# Designing a nanobody against glutaredoxin

The target is a glutaredoxin, a member of a family of small proteins that carry out thiol–disulfide exchange.

Target sequence: MSDTTPTVTIYSTNWCAFCNTEKQWMDKLGVKYISKNVEEDAGAQKELMEKLGGNFQGVPVTDIGGEIILGFDRMKLQNALKKNDLIPQAV

Starting nanobody: QVQLVESGGALVQPGGSLRLSCAASGFSSEYQMDSWYRQAPGKEREWVAAIFGRGGTTSYEDSVKGRFTISRDDARNTVYLQMNSLKPEDTAVYYCARFERPEYPHVRYWGQGTQVTVSS

In silico complex, binder last:
């Protein structure tokens, strides 16, 4: 078993409805993710700006195994999760 | 009508200091991310500093960290960039930007820019 599982990081703020909807959608799928609040966490804010090369266009921003997805784009998110084998299988 | 107006750009010598101001008007939202960007000749506009949320959490690009300070005066609706220990590499047009709402895709408002030149 490998410990090198790709990570899912969701960058969000306090007043972001789409961020909350994305997290709820991820929860329903059983996907593990790290939530970082760029409004309250200077480290997260800097981290996000570095990943975007300064081209911040709003939240949510989701990093799935290194792929950056802008906004709550279910098709892109689902495809990235599948490519990284991050969608749990029903047993 | 929303508007951002930068001021304070000047010619300064290496090691000098300069304070930029960005006066905002016409915005109705209390939930804002304000930032400074800069664009050197022949280069893409790059992020410099940001201040976000009611708590005023700040962050900085590595090359300016410790030398530049972003701050916000809510009573005057003005964002500042205090620039210390200026280097020739800091020469650029500096723009302030405001995101009125944080959700993607967000409308980003820009000022007109103010020129900062650092040379002997």
């Amino acid at each position: 078993m490998s410990d090198t599982t790709p990570t899912v990081t969701i960058y969000s703020t306090n007043w972001c409805a789409f961020c909350n909807t994305e997290k709820q959608w991820m929860d329903k799928l059983g996907v593990k993710y790290i939530s970082k609040n760029v409004e309250e966490d200077a480290g997260a804010q800097k981290e996000l700006m570095e990943k975007l090369g300064g081209n911040f266009q709003g939240v949510p921003v989701t990093d799935i195994g290194g792929e950056i997805i802008l906004g709550f784009d279910r098709m892109k998110l689902q495809n990235a999760l599948k490519k990284n084998d991050l969608i749990p299988q029903a047993v | 009508q929303v508007q951002l107006v930068e001021s304070g750009g000047a010619l300064v010598q290496p090691g000098g200091s300069l304070r930029l101001s960005c006066a905002a008007s016409g915005f109705s939202s209390e939930y804002q991310m304000d930032s400074w960007y800069r664009q050197a000749p022949g280069k893409e506009r790059e992020w410099v500093a940001a201040i976000f949320g009611r708590g005023g959490t700040t962050s900085y690009e590595d090359s300016v960290k410790g030398r530049f300070t972003i701050s916000r005066d809510d009573a005057r609706n003005t964002v500042y960039l205090q620039m210390n220990s200026l280097k020739p590499e800091d020469t650029a047009v500096y723009y302030c930007a405001r995101f009125e709402r944080p959700e993607y895709p967000h409308v980003r408002y820009w000022g007109q820019g103010t020129q900062v030149t650092v040379s002997s």

The site consists of the target's loops around Trp15 and from Gly54 to Pro60, the stretch from Val38 to Glu50, and Leu70 and Gly71. Numbering runs sequentially along each chain and follows no antibody scheme. All structures and binding outcomes here are computed, not measured.

## 1. Y31H + H106W

Up, down or flat: where does Y31H + H106W take predicted binding? Flat, so the starting design stays.

Binder position 31 makes no lasting contact in either form. In CDR3, Trp106 keeps histidine's backbone hydrogen bond to target Gln57 and adds packing against Thr13 and Phe56 through Val59. However, binder Phe99 loses target Gln57, and binder Pro102 loses target Thr13 and its hydrogen bond to Val59. The gains and losses may cancel.

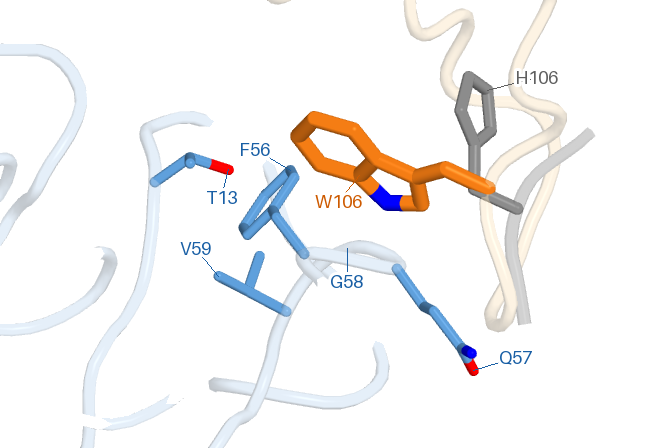
H106W is shown with the old side chain in gray, the new one in orange, and target Thr13 and Phe56 through Val59 in blue. These views use one predicted model apiece and draw its polar contacts as dashes; the text goes by what most predictions agree on, which may be fewer bonds.

## 2. A50H + F52L

True or false: A50H + F52L is predicted to bind less tightly than the starting design. True.

In CDR2, Ala50 only grazes target Gln45, while Phe52 rests against target Thr13, Val38 and Glu39. The mutant cannot be placed reliably on the target. Histidine may crowd a small space, or leucine may cover less surface than the ring, but the two effects cannot be separated.

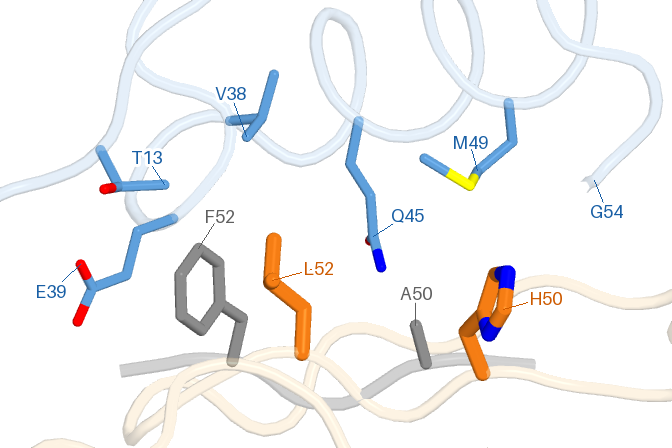
A50H + F52L is shown with target Thr13, Val38, Glu39, Gln45, Met49 and Gly54.

## 3. Y104R

Does Y104R do anything to predicted binding? Yes, it weakens it.

Binder Tyr104 lies across target Gln57, Gly58, Leu70 and Gly71 and shares a backbone hydrogen bond with Val59. No dependable binding arrangement emerges with arginine. Glycines leave room for a ring to approach the main chain, and a flexible, charged side chain probably suits that surface poorly.

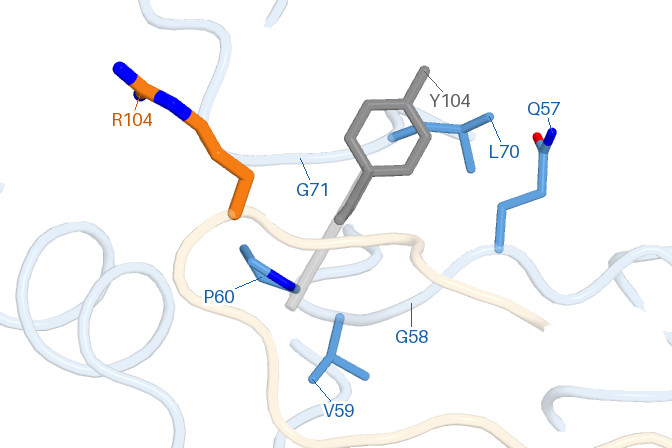
Y104R is overlaid on the earlier design's pose, beside target Gln57 through Pro60, Leu70 and Gly71.

## 4. I51V + R54P

Would I51V + R54P bind better or worse than the starting design? Neither; the prediction is about the same, and the pair is not kept.

Before and after, binder position 51 only brushes target Gln45, and position 54 only brushes target Glu39. Such marginal contact may explain why even removing a charge matters little here.

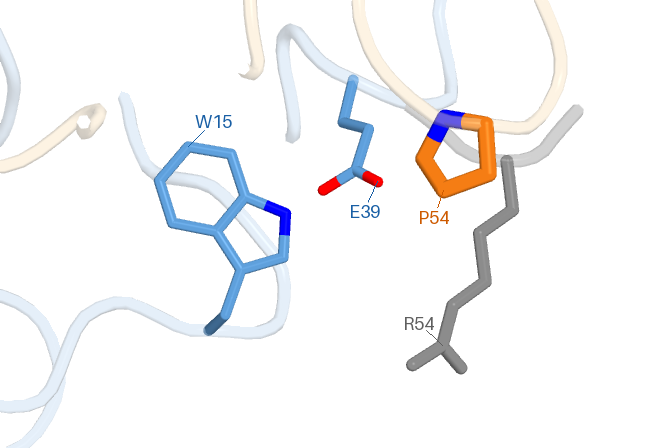
R54P is shown with target Trp15 and Glu39.

## 5. R108S

In deciding what to keep, should we expect R108S to bind worse? No, about the same, so the starting design remains.

Binder Arg108 hydrogen-bonds to the backbone of target Phe56, whereas the shorter serine makes no persistent contact. Meanwhile, binder Pro102 gains packing against target Trp15 and Phe56. Either the bond is worth little or the new packing compensates.

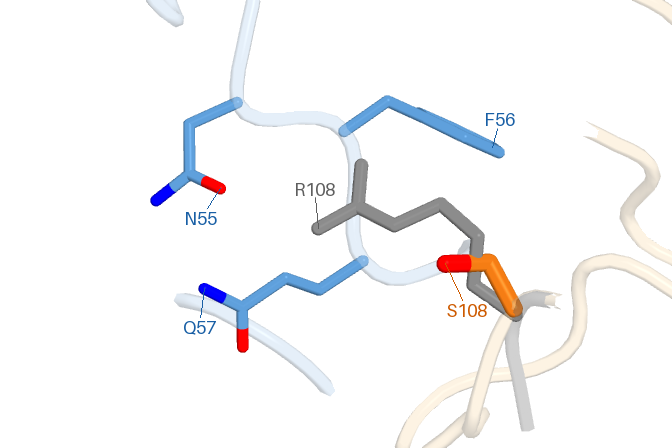
R108S is shown with target Asn55, Phe56 and Gln57.

## 6. E103Y

Is E103Y expected to improve, impair or maintain binding? It likely impairs it.

Binder Glu103 touches target Cys16 and hydrogen-bonds to the backbone of Ala17. The mutant's position on the target is uncertain. A carboxylate is a good partner for backbone amides at the start of a helix, and a bulky, neutral tyrosine may be unable to take that role.

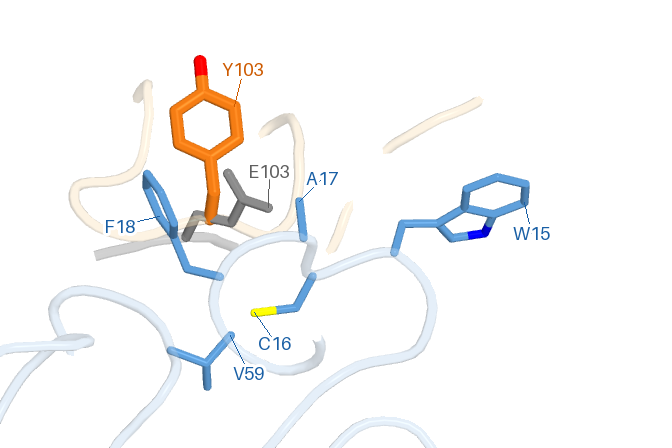
E103Y is shown with target Trp15 through Phe18 and Val59.

## 7. F99M

Does predicted binding go up, go down or stay flat with F99M? Up, and this mutant becomes the best design so far.

Binder Met99 packs against target Phe56 and Gln57, as phenylalanine does. Nearby, binder Pro102 trades contact with target Thr13 for Phe56. A flexible, nonpolar side chain may let CDR3 settle more comfortably around the target's ring.

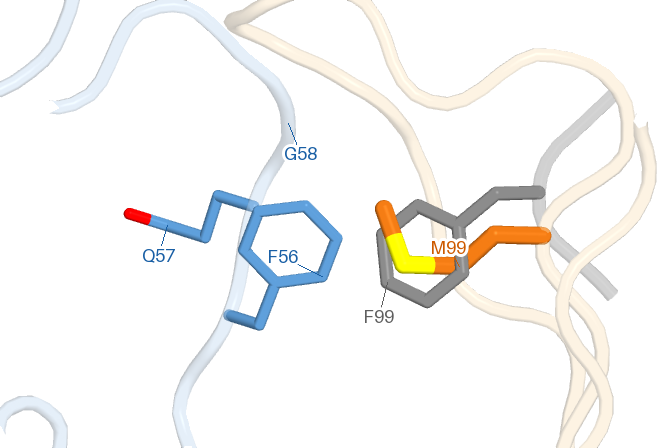
F99M is shown with target Phe56, Gln57 and Gly58.

## 8. F52W + H106W

True or false: adding F52W + H106W to the F99M design loosens predicted binding. True, so the pair is dropped.

Binder Phe52 here contacts target Trp15, Val38, Glu39 and Gln45. Tryptophan exchanges Trp15 for Phe56 and adds a hydrogen bond to Gln45. Binder Trp106 merely retains the backbone bond to target Gln57. Elsewhere, binder Trp47 loses target Gly54, and binder Pro102 loses target Phe56. Those losses may outweigh the gains, though neither substitution can be singled out.

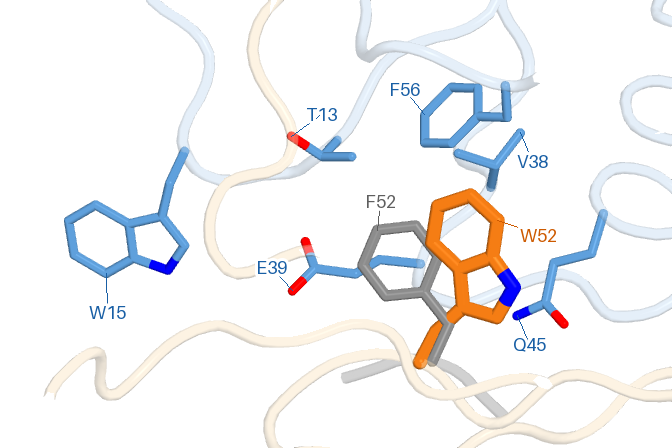
F52W is shown with target Thr13, Trp15, Val38, Glu39, Gln45 and Phe56.

## 9. R101P

Does R101P affect modelled binding at all? Yes, it weakens it greatly.

Binder Arg101 leans against target Trp15, and the proline mutant yields no trustworthy complex. Proline removes the long side chain, lacks an amide hydrogen and restricts the backbone, so it may both forfeit that contact and distort CDR3.

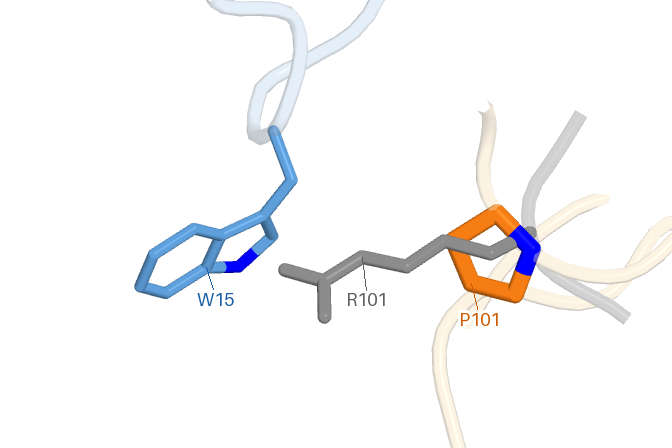
R101P is shown with target Trp15.

## 10. R54T + Y104L

Would R54T + Y104L bind better or worse than the best design so far? Far worse, by prediction.

Binder Arg54 scarcely reaches target Glu39, whereas Tyr104 covers target Gln57, Gly58, Leu70 and Gly71. The mutant's contacts cannot be assigned reliably. Given Y104R, the lost ring is the likelier cause, since branched leucine offers no flat face, but R54T may contribute.

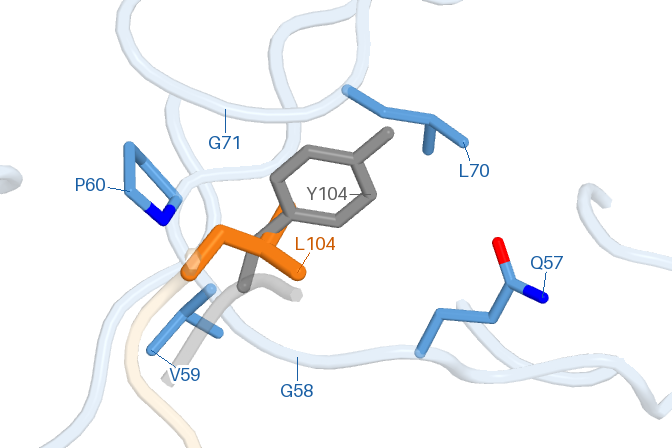
Y104L is shown with target Gln57 through Pro60, Leu70 and Gly71.

## 11. R101A + Y104I

When choosing designs, should we expect R101A + Y104I to bind worse than the best so far? Yes, far worse.

The pair replaces the binder side chains facing target Trp15 and the Gly58 and Leu70 patch, and no convincing bound structure results. Isoleucine, like leucine, may be a poor stand-in for tyrosine, although shortening binder Arg101 could also account for the loss.

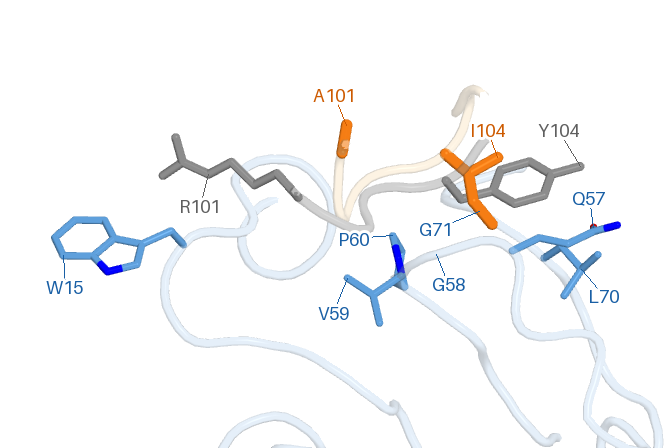
R101A + Y104I is shown with target Trp15, Gln57 through Pro60, Leu70 and Gly71.

## 12. M99H

Estimate whether M99H improves, impairs or maintains binding. It is predicted to impair it.

Binder His99 still touches target Phe56 and gains a hydrogen bond to its backbone, but gives up methionine's contact with Gln57. Binder Tyr31 also loses target Trp15, and binder Pro102 loses target Phe56. The new bond apparently does not repay the cost of a rigid, polar ring.

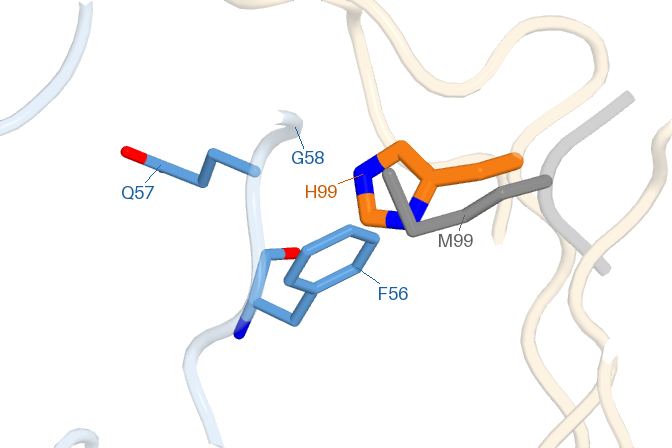
M99H is shown with target Phe56, Gln57 and Gly58.

## 13. M99F + R108H

Up, down or flat: how does computed binding respond to M99F + R108H? Down.

Restored binder Phe99 contacts target Gly58 as well as Phe56 and Gln57. Binder His108 keeps the hydrogen bond to target Phe56 and adds packing there. Yet binder Tyr31 and Pro102 again lose target Trp15 and Phe56, respectively. This echo of M99H suggests that a ring at 99 unsettles other contacts, though R108H is untested alone.

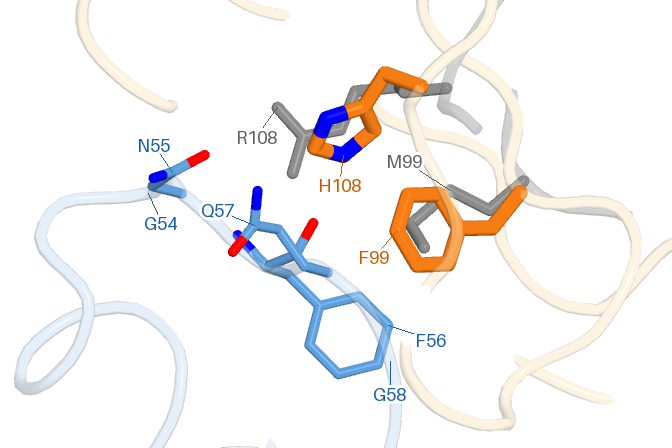
M99F + R108H is shown with target Gly54 through Gly58.

## 14. Y31K + R108S

True or false: Y31K + R108S should bind less tightly than the best design so far. False; it is predicted to bind more tightly, and both substitutions are carried forward with F99M.

In CDR1, Lys31 packs against target Trp15, as tyrosine does in the F99M design. Binder Ser108 drops the bond to target Phe56, and binder Trp47 loses target Gly54. These contacts do not explain the gain. Lysine can pair favorably with an aromatic face, and the earlier neutral R108S result points toward Y31K, but that result comes from a different background.

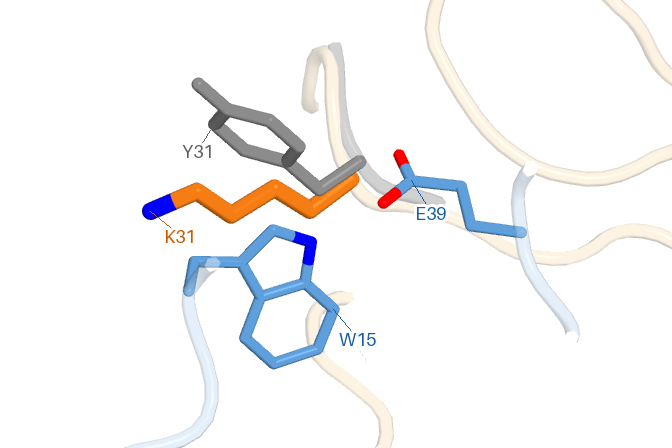
Y31K is shown with target Trp15 and Glu39.

## 15. P102G + H106Y

Does P102G + H106Y make any difference to predicted binding? Yes, it weakens it sharply.

Binder Pro102 sits against target Trp15 and Phe56 and shares a backbone hydrogen bond with Val59; glycine holds none of these steadily. Binder Tyr106 keeps its backbone bond and adds packing against target Gln57 and Gly58. Binder Phe52 shifts from target Trp15 to Phe56, and binder Tyr104 loses its bond to target Val59. A looser CDR3 could explain the lost backbone pairing.

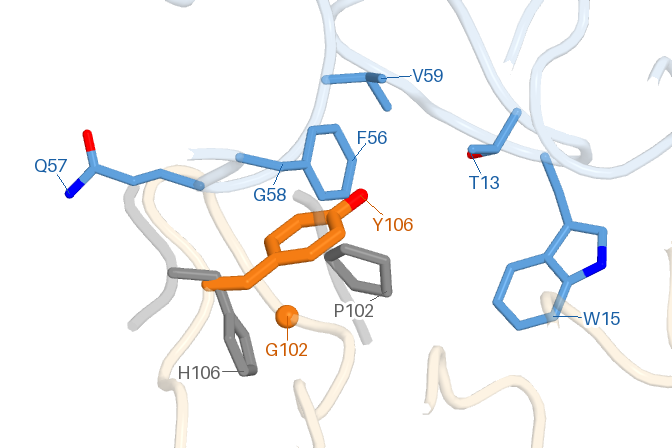
P102G + H106Y is shown with target Thr13, Trp15 and Phe56 through Val59.

## 16. F52W + G55T

Would F52W + G55T bind better or worse than the best design so far? Better, by prediction, and both substitutions are kept.

Binder Trp52 gives up target Thr13 and Trp15, retains Val38 and Glu39, reaches Phe56 and hydrogen-bonds to the Val38 backbone. Where glycine has no stable contact, binder Thr55 touches target Glu39 and bonds to its backbone. Binder Arg54 now forms salt bridges with target Glu39 and Glu40.

These gains seem to outweigh the lost contact of binder Met33 with target Met49 and the lost bonds from binder Thr57 and Ser59 to target Gln45. Since F52W also appears in the less favorable mutant 8, the credit belongs to this pair in this background.

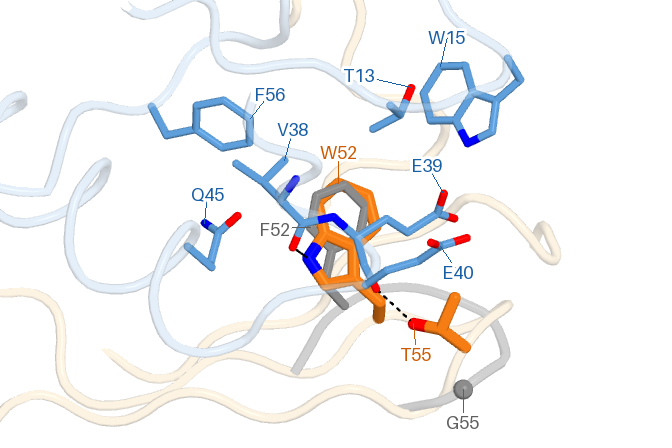
F52W + G55T is shown with target Thr13, Trp15, Val38 through Glu40, Gln45 and Phe56.

## 17. W52D

Before deciding on W52D, should we expect it to bind worse than the best design so far? Yes, much worse.

Binder Trp52 spans target Val38, Glu39 and Phe56, while the aspartate mutant finds no well-defined placement. Aspartate removes a broad nonpolar surface and probably brings a repelling charge near target Glu39 and Glu40.

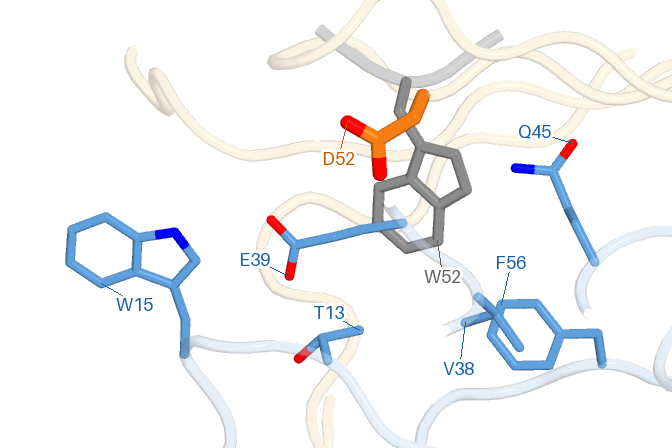
W52D is shown with target Thr13, Trp15, Val38, Glu39, Gln45 and Phe56.

## 18. P102G

Does P102G alone improve, impair or maintain binding? It is expected to impair it severely.

Proline's packing against target Trp15 and Phe56 and its backbone bond to Val59 give way to glancing contacts. Binder Lys31 loses target Trp15, Trp52 loses its bond to target Val38, and Arg54 loses packing against target Glu39. New bonds from binder Trp52 and Ser59 to target Gln45 do not compensate. With the substitution isolated, proline appears important for both packing and loop shape.

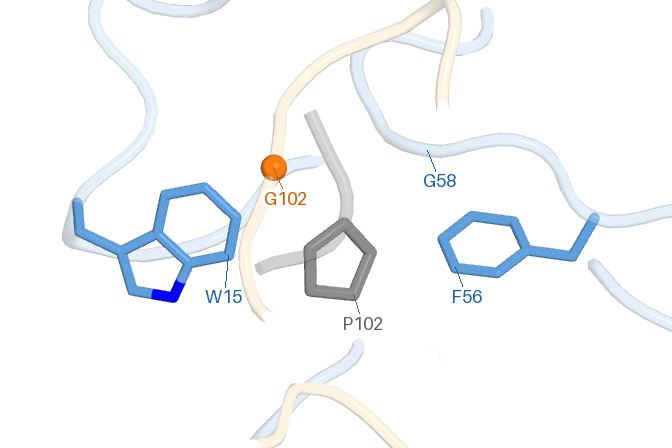
P102G is shown with target Trp15, Phe56 and Gly58.

## What the predictions favor

The best design overall is mutant 16, carrying Y31K + F52W + G55T + F99M + R108S. It is predicted to bind far better than the start, and its interface is modelled with confidence.

Final sequence: QVQLVESGGALVQPGGSLRLSCAASGFSSEKQMDSWYRQAPGKEREWVAAIWGRTGTTSYEDSVKGRFTISRDDARNTVYLQMNSLKPEDTAVYYCARMERPEYPHVSYWGQGTQVTVSS

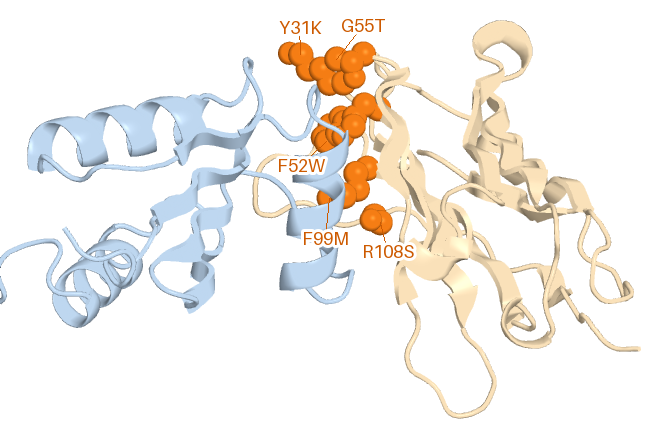
The whole final complex shows the target in pale blue and the binder in pale orange, with side chains that differ from the start as orange spheres.

The predictions favor a CDR3 that pairs its backbone with target Gln57 and Val59 through binder Pro102, Tyr104 and His106. The preferred side chains are flexible, nonpolar methionine at 99 against target Phe56, arginine at 101 and rigid proline at 102 against target Trp15, glutamate over tyrosine at 103, and a flat tyrosine ring at 104 over target Gly58, Leu70 and Gly71.

In CDR2, they favor an aromatic residue at 52, best as tryptophan paired with Thr55, with Arg54 facing the target's acidic Glu39 and Glu40. Binder Lys31 against target Trp15 is favored together with Ser108. The framework's Tyr37, Trp47 and Asp62 also contact the target but remain untested.

The predictions argue against aspartate at binder position 52, phenylalanine or histidine at 99, proline at 101, glycine at 102 and nonaromatic replacements at 104. Larger rings at 106 bring no net benefit in the combinations tried, so a new contact should always be weighed against those lost elsewhere.